Design review of an antibody Fv against a glutaredoxin domain-containing protein

The target was a glutaredoxin domain-containing protein, and the sequence used may represent one domain of it. The site was a mostly helical surface crossed by a short loop, with charged side chains next to a hydrophobic patch.

Target sequence: MTEITSITDWKKNIMDSNFLLLITKESCEDCREVERYLENHDYRIDEYDIKKINLDNLESKKLIESMEWIKIEVDYVPFWSLIIDSIRVKSIKGNIELVKEIL

Starting Fv: VH: QVQLVQSGAEVKKPGASVKVSCKASGYTFKFFAMHWVRQAPGQGLEWMGRIDPLIGKTKYAPRLQDRVTMTRDTSTSTVYMELSSLRSEDTAVYYCARSKHGYLDYWGQGTTVTVSS VL: DVVMTQSPLSLPVTLGQPASISCKSSQSLLDKKGKNVLNWFQQRPGQSPRRLIYEASKRASGVPDRFSGSGSGTDFTLKISRVEAEDVGVYYCMQSLHLPPTFGQGTRLEIK

The predicted pose of the binder on its target:
Amino acid sequence: MTEITSITDWKKNIMDSNFLLLITKESCEDCREVERYLENHDYRIDEYDIKKINLDNLESKKLIESMEWIKIEVDYVPFWSLIIDSIRVKSIKGNIELVKEIL
Amino acid sequence: QVQLVQSGAEVKKPGASVKVSCKASGYTFKFFAMHWVRQAPGQGLEWMGRIDPLIGKTKYAPRLQDRVTMTRDTSTSTVYMELSSLRSEDTAVYYCARSKHGYLDYWGQGTTVTVSS
Amino acid sequence: DVVMTQSPLSLPVTLGQPASISCKSSQSLLDKKGKNVLNWFQQRPGQSPRRLIYEASKRASGVPDRFSGSGSGTDFTLKISRVEAEDVGVYYCMQSLHLPPTFGQGTRLEIK
Repeated sequence: MTEITSITDWKKNIMDSNFLLLITKESCEDCREVERYLENHDYRIDEYDIKKINLDNLESKKLIESMEWIKIEVDYVPFWSLIIDSIRVKSIKGNIELVKEIL
Repeated sequence: QVQLVQSGAEVKKPGASVKVSCKASGYTFKFFAMHWVRQAPGQGLEWMGRIDPLIGKTKYAPRLQDRVTMTRDTSTSTVYMELSSLRSEDTAVYYCARSKHGYLDYWGQGTTVTVSS
Repeated sequence: DVVMTQSPLSLPVTLGQPASISCKSSQSLLDKKGKNVLNWFQQRPGQSPRRLIYEASKRASGVPDRFSGSGSGTDFTLKISRVEAEDVGVYYCMQSLHLPPTFGQGTRLEIK
């Protein structure tokens, strides 16, 4: 699972691919459980790649600041957003129990 | 250590059904897909399908999808494969195998199913 | 379905000599990230299959270094540098990029 840490990486990823965005925090136990599941998940058969933004990663500070929608919409982690054609088309708040609504 | 222990051998008549179990231990059951693969006597390997134990989602080989059902019980870390409307060509050893990123890394001991008239 | 073709189907080898098994896929096994989604398994007589190689060339844990995998796209090779008596069995390649996952016919390795 690829972490996006810069504005350049973000722009490249949304231009080059459709993907499922996972937003996490470092001190989030539900996030760690979801990440462990995804590390072993058979997602090569699924339609989308999964990419991560960690809100606590200092290297991502400029990226996160550039994304005002995160401040407004992300009041729960793990937070999920489906990216199609450079657009966020759907978002869901959910831990491991709700992963079936996303996958 | 990862272990996959399957139920014992079965003898069935044509038209019956068989349900084979695969009990997992030594890892977090919900986080790895489980595949089923069979091997007819003296033949190669045929993929039957897989189940994601966390969400219960399945994918089946198109040739078998009308006859195969896979389920799981997370409380016992067990996956089940049921094959209905058995035919003599279903005589095989049936294996469960754990998947990591689509790579089958650990296999059960196999369950012989014999279909005879 | 993706057809996986192994050759030879029967491979008699003298102890201590090298062995080579070919696997050809009817479709490319390169994923979007440039990884070859190809596995090699060993099945010893009377036993379950055992993982040898994943991602075409990566040796699974506990597999001796005399086993190696190579190739890309549609053409893949499993090599055993020095065949030992314990290597007797059937070897299968498997693709898991395209649904359904499919296996080669198997190559039976025997000691002369």

Numbering is sequential along each chain and follows no antibody scheme. Binder residues are marked VH or VL. On the target, one helix presented E33, R36, Y37, E39 and N40, and the loop at H41 and D42 led into Y43, R44 and I45. A helix near the target's C terminus added I96, V99 and K100.

Every structure and every verdict on binding came from computed models, not from measurement. Each mutant was compared with the baseline, the best design up to that point, beginning with the starting Fv.

The first mutant was VH G102H, in CDR-H3, where the glycine backbone had hydrogen-bonded to target D42. Predicted affinity fell. The histidine could not be placed with confidence, but glycine allows close approaches and backbone angles that other residues resist, and this loop may have needed either.

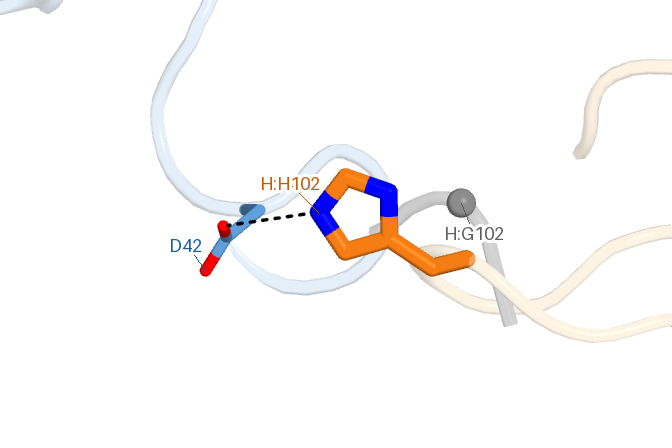
VH G102H beside target D42, with the old residue in gray, the new one in orange and the target's residues in blue. In every panel, a dashed line is a polar contact in that particular model; the text follows the consensus of the predictions, so the two can differ.

VH F31W/VL K33D altered both CDR1 loops. The phenylalanine had rested against target E33, R36 and Y37, while the lysine had only grazed target T2 and D49. Predicted affinity stayed about level, and the baseline was kept. No reliable pose emerged. Both positions may have been tolerant, although opposing effects could also have cancelled.

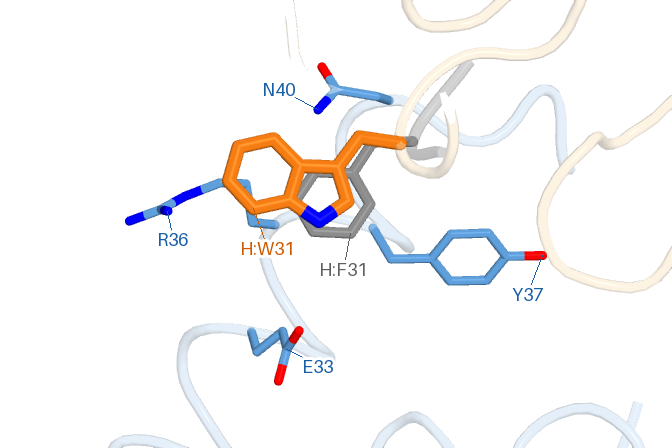
VH F31W with target E33, R36, Y37 and N40.

VH F31L replaced the same ring, which lay against target E33, R36 and Y37, with an aliphatic side chain. There was little change in predicted affinity, so phenylalanine stayed. The leucine's contacts were uncertain, but the result suggested that hydrophobic bulk served on this helix face without being aromatic.

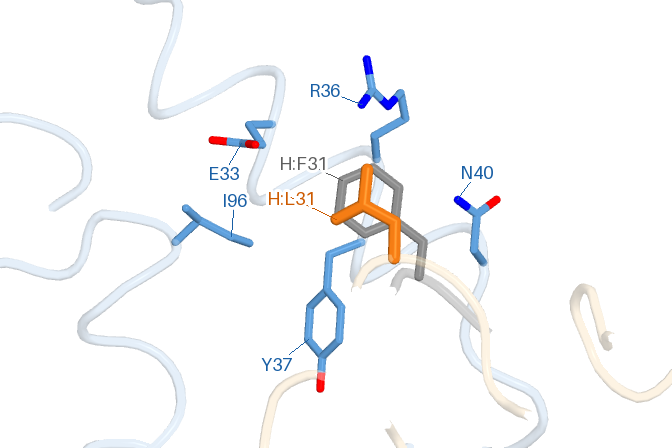
VH F31L with target E33, R36, Y37, N40 and I96.

In CDR-H2, VH D52I removed an aspartate that had hydrogen-bonded to target Y37 and H41 and also leaned on the tyrosine. This lowered predicted affinity. The new geometry was unresolved, but an isoleucine side chain cannot accept hydrogen bonds, so the loss of polar pairing was a likely cause.

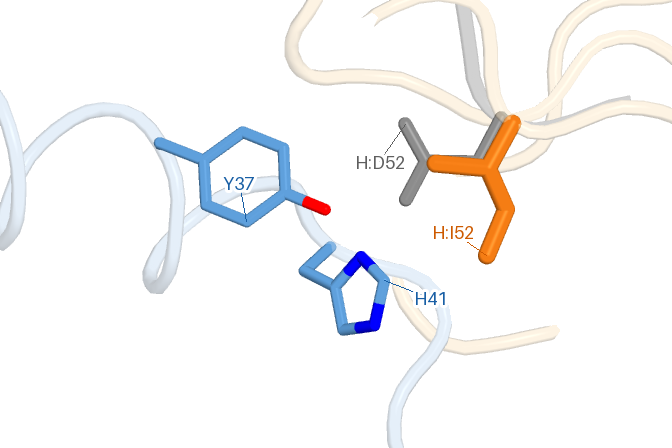
VH D52I laid onto the baseline pose, with target Y37 and H41.

VH F32P/S99G changed a CDR-H1 ring that had covered target N40 and a CDR-H3 serine that had hydrogen-bonded to target D42. Predicted affinity dropped, and the model offered no dependable pose. Proline could have distorted one loop, while glycine took a hydroxyl from the other, but the pair did not separate these costs.

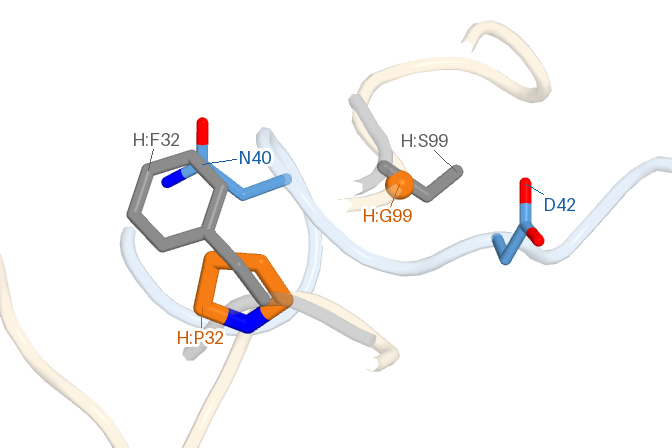
VH F32P/S99G laid onto the baseline pose, with target N40 and D42.

VH F32S changed only the ring over target N40. The mutant came out below the baseline in predicted affinity. Its contacts could not be assigned, though serine was probably too small to replace the ring's packing against the target or its support of the loop.

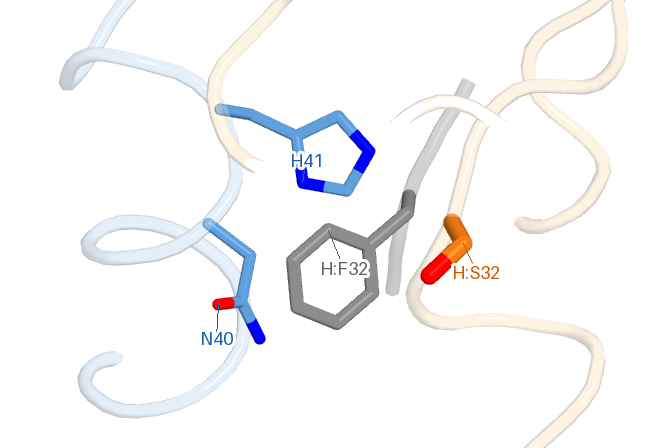
VH F32S with target N40 and H41.

VH D52G removed the side chain that had bonded to target Y37 and H41. Predicted affinity declined, with no trustworthy structure to inspect. Since bulky isoleucine and tiny glycine both did worse here, the missing carboxylate seemed a better explanation than size.

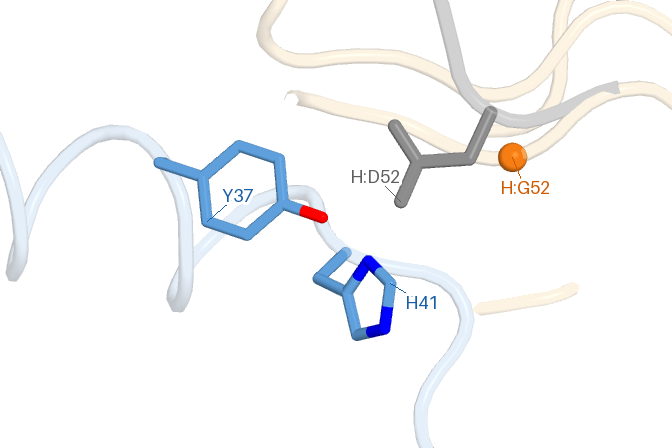
VH D52G laid onto the baseline pose, with target Y37 and H41.

VH R50Q put a shorter, neutral side chain in place of a CDR-H2 arginine that had lain against target I45. Predicted affinity rose, and this mutant became the baseline. The glutamine hydrogen-bonded to target R44, and the pose shifted. VH H101 gained a hydrogen bond to the backbone of target H41, while VH D52 lost its bond to that histidine and VL V37 lost its contact with target R44. Removing a positive charge near the target's arginine plausibly eased repulsion, and the amide gave it a partner.

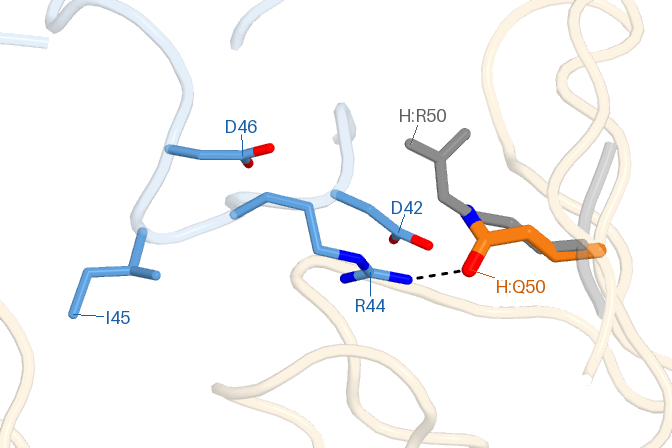
VH R50Q with target D42, R44, I45 and D46.

On that background, VL V37Y enlarged a CDR-L1 valine that no longer made steady contact with the target. Predicted affinity was essentially unchanged, and the substitution was set aside. The tyrosine reached target Y43, but that extra packing apparently brought little net benefit.

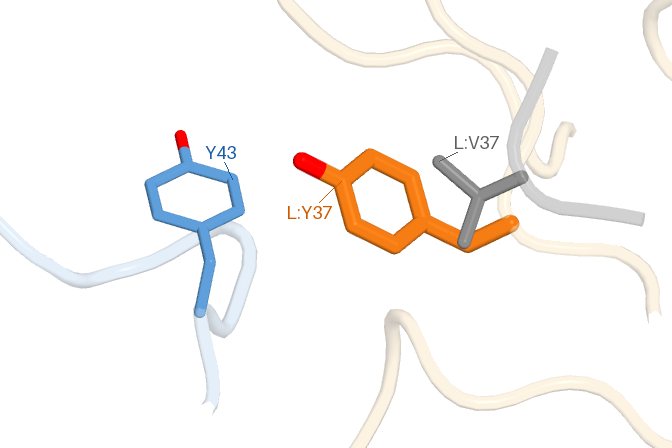
VL V37Y with target Y43.

VH G102K placed lysine at the glycine whose backbone bonded to target D42. The result was a fall in predicted affinity, without a well-defined pose. A positive charge might seem suited to a nearby aspartate, but as with histidine, the need for room or for glycine's backbone freedom probably mattered more.

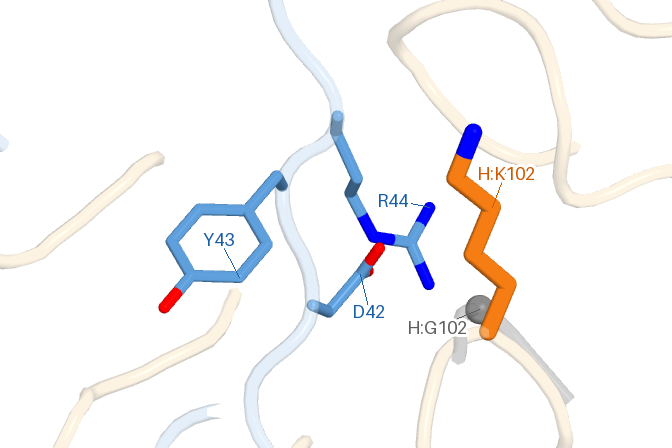
VH G102K with target D42, Y43 and R44.

VH S99T/VL L97F enlarged both the serine bonded to target D42 and a CDR-L3 leucine nestled against target Y43 and I45. Predicted affinity fell sharply. Neither new side chain was reliably located. Both substitutions preserved the general chemistry while adding bulk, so crowding was plausible at either position.

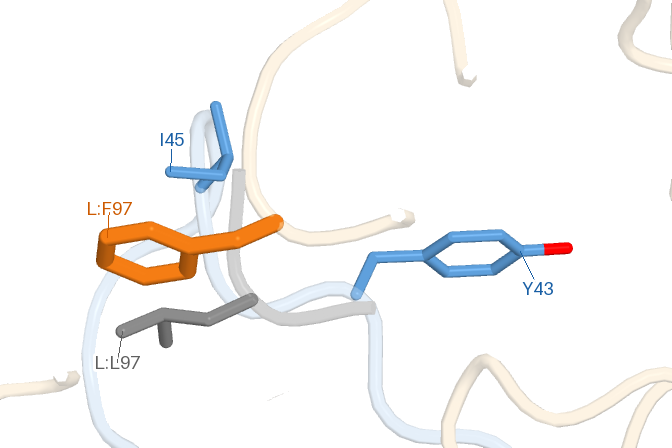
VL L97F with target Y43 and I45.

VH T28W replaced a CDR-H1 threonine that hydrogen-bonded to target R36 in this baseline. A large fall in predicted affinity followed. The tryptophan's placement was uncertain, but it probably gave up that bond and may also have been too large for the space beside the helix.

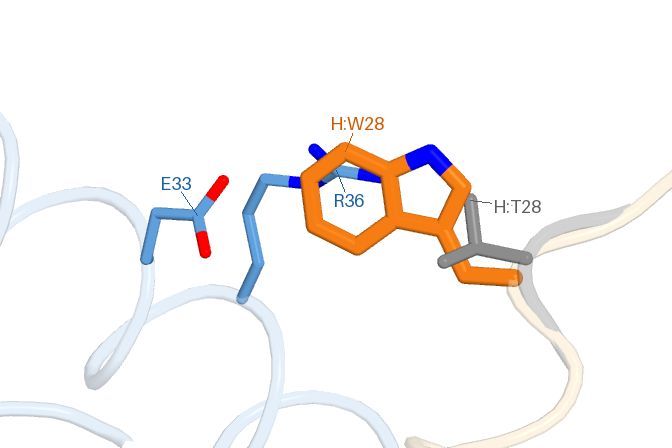
VH T28W laid onto the baseline pose, with target E33 and R36.

VH G102R/VL K33Q changed the glycine bonded to target D42 along with a lysine that only brushed target M1. Predicted affinity dropped far below the baseline, and no convincing pose was obtained. The earlier histidine and lysine results made VH G102R the likelier cause, although this mutant did not isolate it.

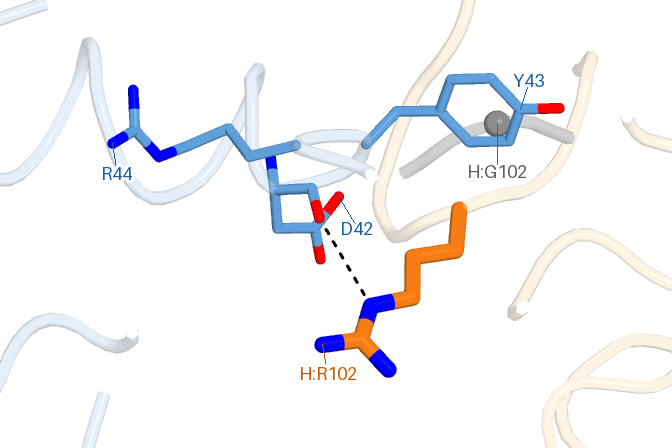
VH G102R with target D42, Y43 and R44.

VH L54I/S99T altered a CDR-H2 leucine seated on target Y37 and I96, together with the serine bonded to target D42. The loss of predicted affinity was steep, and the new contacts remained unknown. Both substitutions added a branch next to the backbone, which can be awkward in a tight space. VH S99T had now appeared in two large falls, making it suspect, but it had not been tested alone.

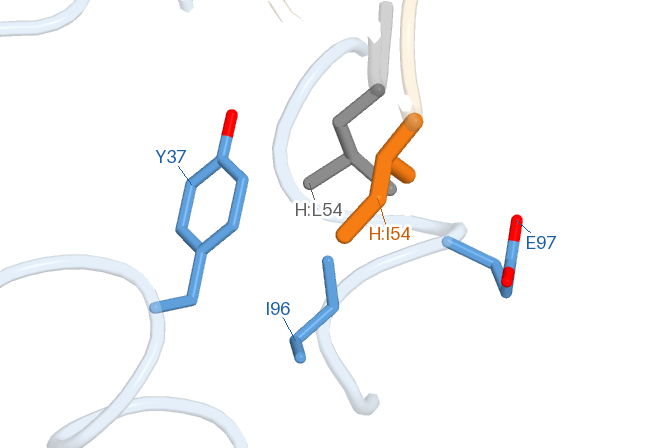
VH L54I with target Y37, I96 and E97.

VH H35R/VL K32V replaced a histidine hydrogen-bonded to target D42 and a lysine that skimmed target Y43, I45, E47 and D49. Predicted affinity fell by a wide margin. With no secure pose, the cause stayed open. Arginine may have been too long for the space around target D42, or valine may have forfeited a loose attraction to the acidic residues nearby.

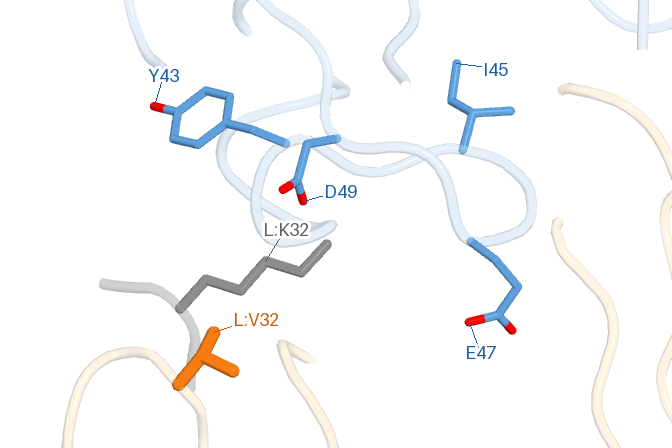
VL K32V with target Y43, I45, E47 and D49.

VL V37Y/P101D paired the earlier tyrosine substitution with an aspartate in CDR-L3. Neither old residue had a steady target contact in the baseline. Predicted affinity rose, and both substitutions were carried forward. VL D101 formed a salt bridge with target R44, which also gained a hydrogen bond from the VL S96 backbone and packing from VL L99. The tyrosine made no lasting contact. Meanwhile, VH H35 and VH S99 lost their bonds to target D42, and VH H101 lost its bond to the backbone of target H41.

Because VL V37Y alone had been neutral on the same baseline, the aspartate probably supplied the gain, though cooperation between the two was possible. Surrounding the target's arginine with complementary groups apparently outweighed the lost hydrogen bonds.

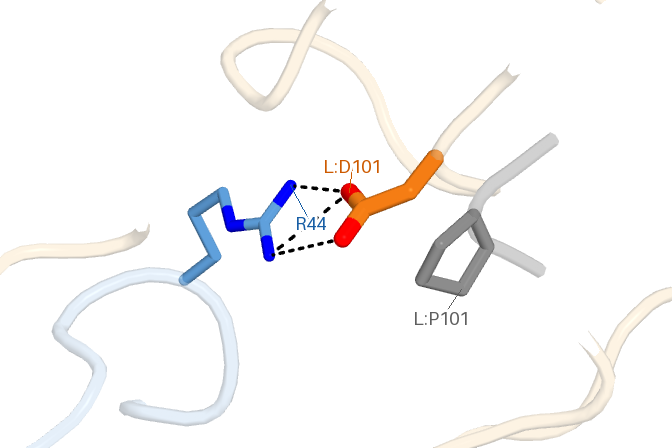
VL P101D with target R44.

VL H98E changed a CDR-L3 histidine that made only glancing contact with target R44. Predicted affinity went up, and the mutant became the baseline. The glutamate also stayed at the fringe of that arginine, while VH H35 regained its bond to target D42. Direct contacts at the substituted position did not explain the rise. Longer-range attraction to the arginine or a small settling of the interface may have contributed.

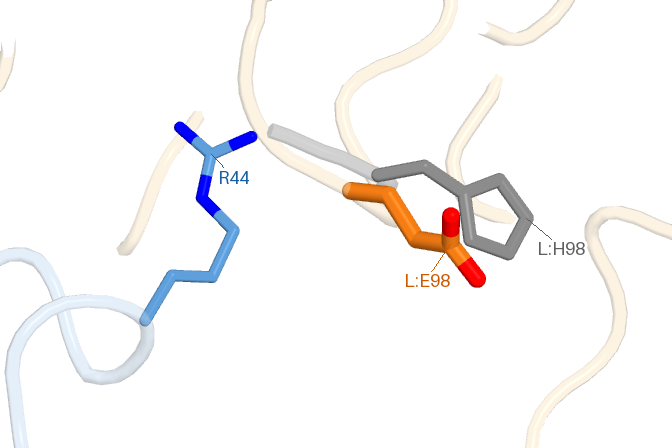
VL H98E with target R44.

The best design overall carried VH R50Q and VL V37Y/H98E/P101D. Its predicted affinity was far above that of the starting Fv, and its interface was modeled with moderate confidence.

Final Fv: VH: QVQLVQSGAEVKKPGASVKVSCKASGYTFKFFAMHWVRQAPGQGLEWMGQIDPLIGKTKYAPRLQDRVTMTRDTSTSTVYMELSSLRSEDTAVYYCARSKHGYLDYWGQGTTVTVSS VL: DVVMTQSPLSLPVTLGQPASISCKSSQSLLDKKGKNYLNWFQQRPGQSPRRLIYEASKRASGVPDRFSGSGSGTDFTLKISRVEAEDVGVYYCMQSLELPDTFGQGTRLEIK

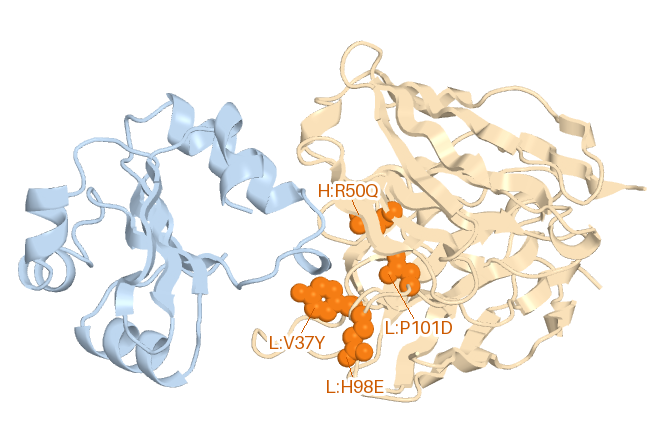
The whole final complex, with the target in pale blue, the binder in pale orange and the side chains that differ from the start as orange spheres.

Taken together, the predictions favored an acidic or neutral polar setting for target R44. Every accepted mutant removed positive charge or added negative charge near it. In the best design, VL D101 supplied the salt bridge, supported by the VL S96 backbone and VL L99, with VL E98 close by. Glutamine was preferred to arginine at VH 50, although its own bond to the target was not among the final contacts.

Along the helices, the models favored hydrophobic packing around a polar anchor. VH F31 lay against target E33, R36, Y37 and I96, and leucine had served about equally there. VH F32 covered target N40, while VH L54 and VH I55 spanned the patch formed by target Y37, I96, V99 and K100. The anchor was VH D52, hydrogen-bonded to target Y37. Further bonds ran from VH H101 to the backbone of target E39 and N40, and from VH K57 to the backbone of target I45.

Near target D42, the predictions favored keeping glycine at VH 102 and, on the weaker evidence of paired substitutions, serine at VH 99 and histidine at VH 35. They argued against pushing large basic side chains toward that aspartate, removing the carboxylate at VH 52, shrinking the ring at VH 32, or replacing the small polar VH T28 with tryptophan.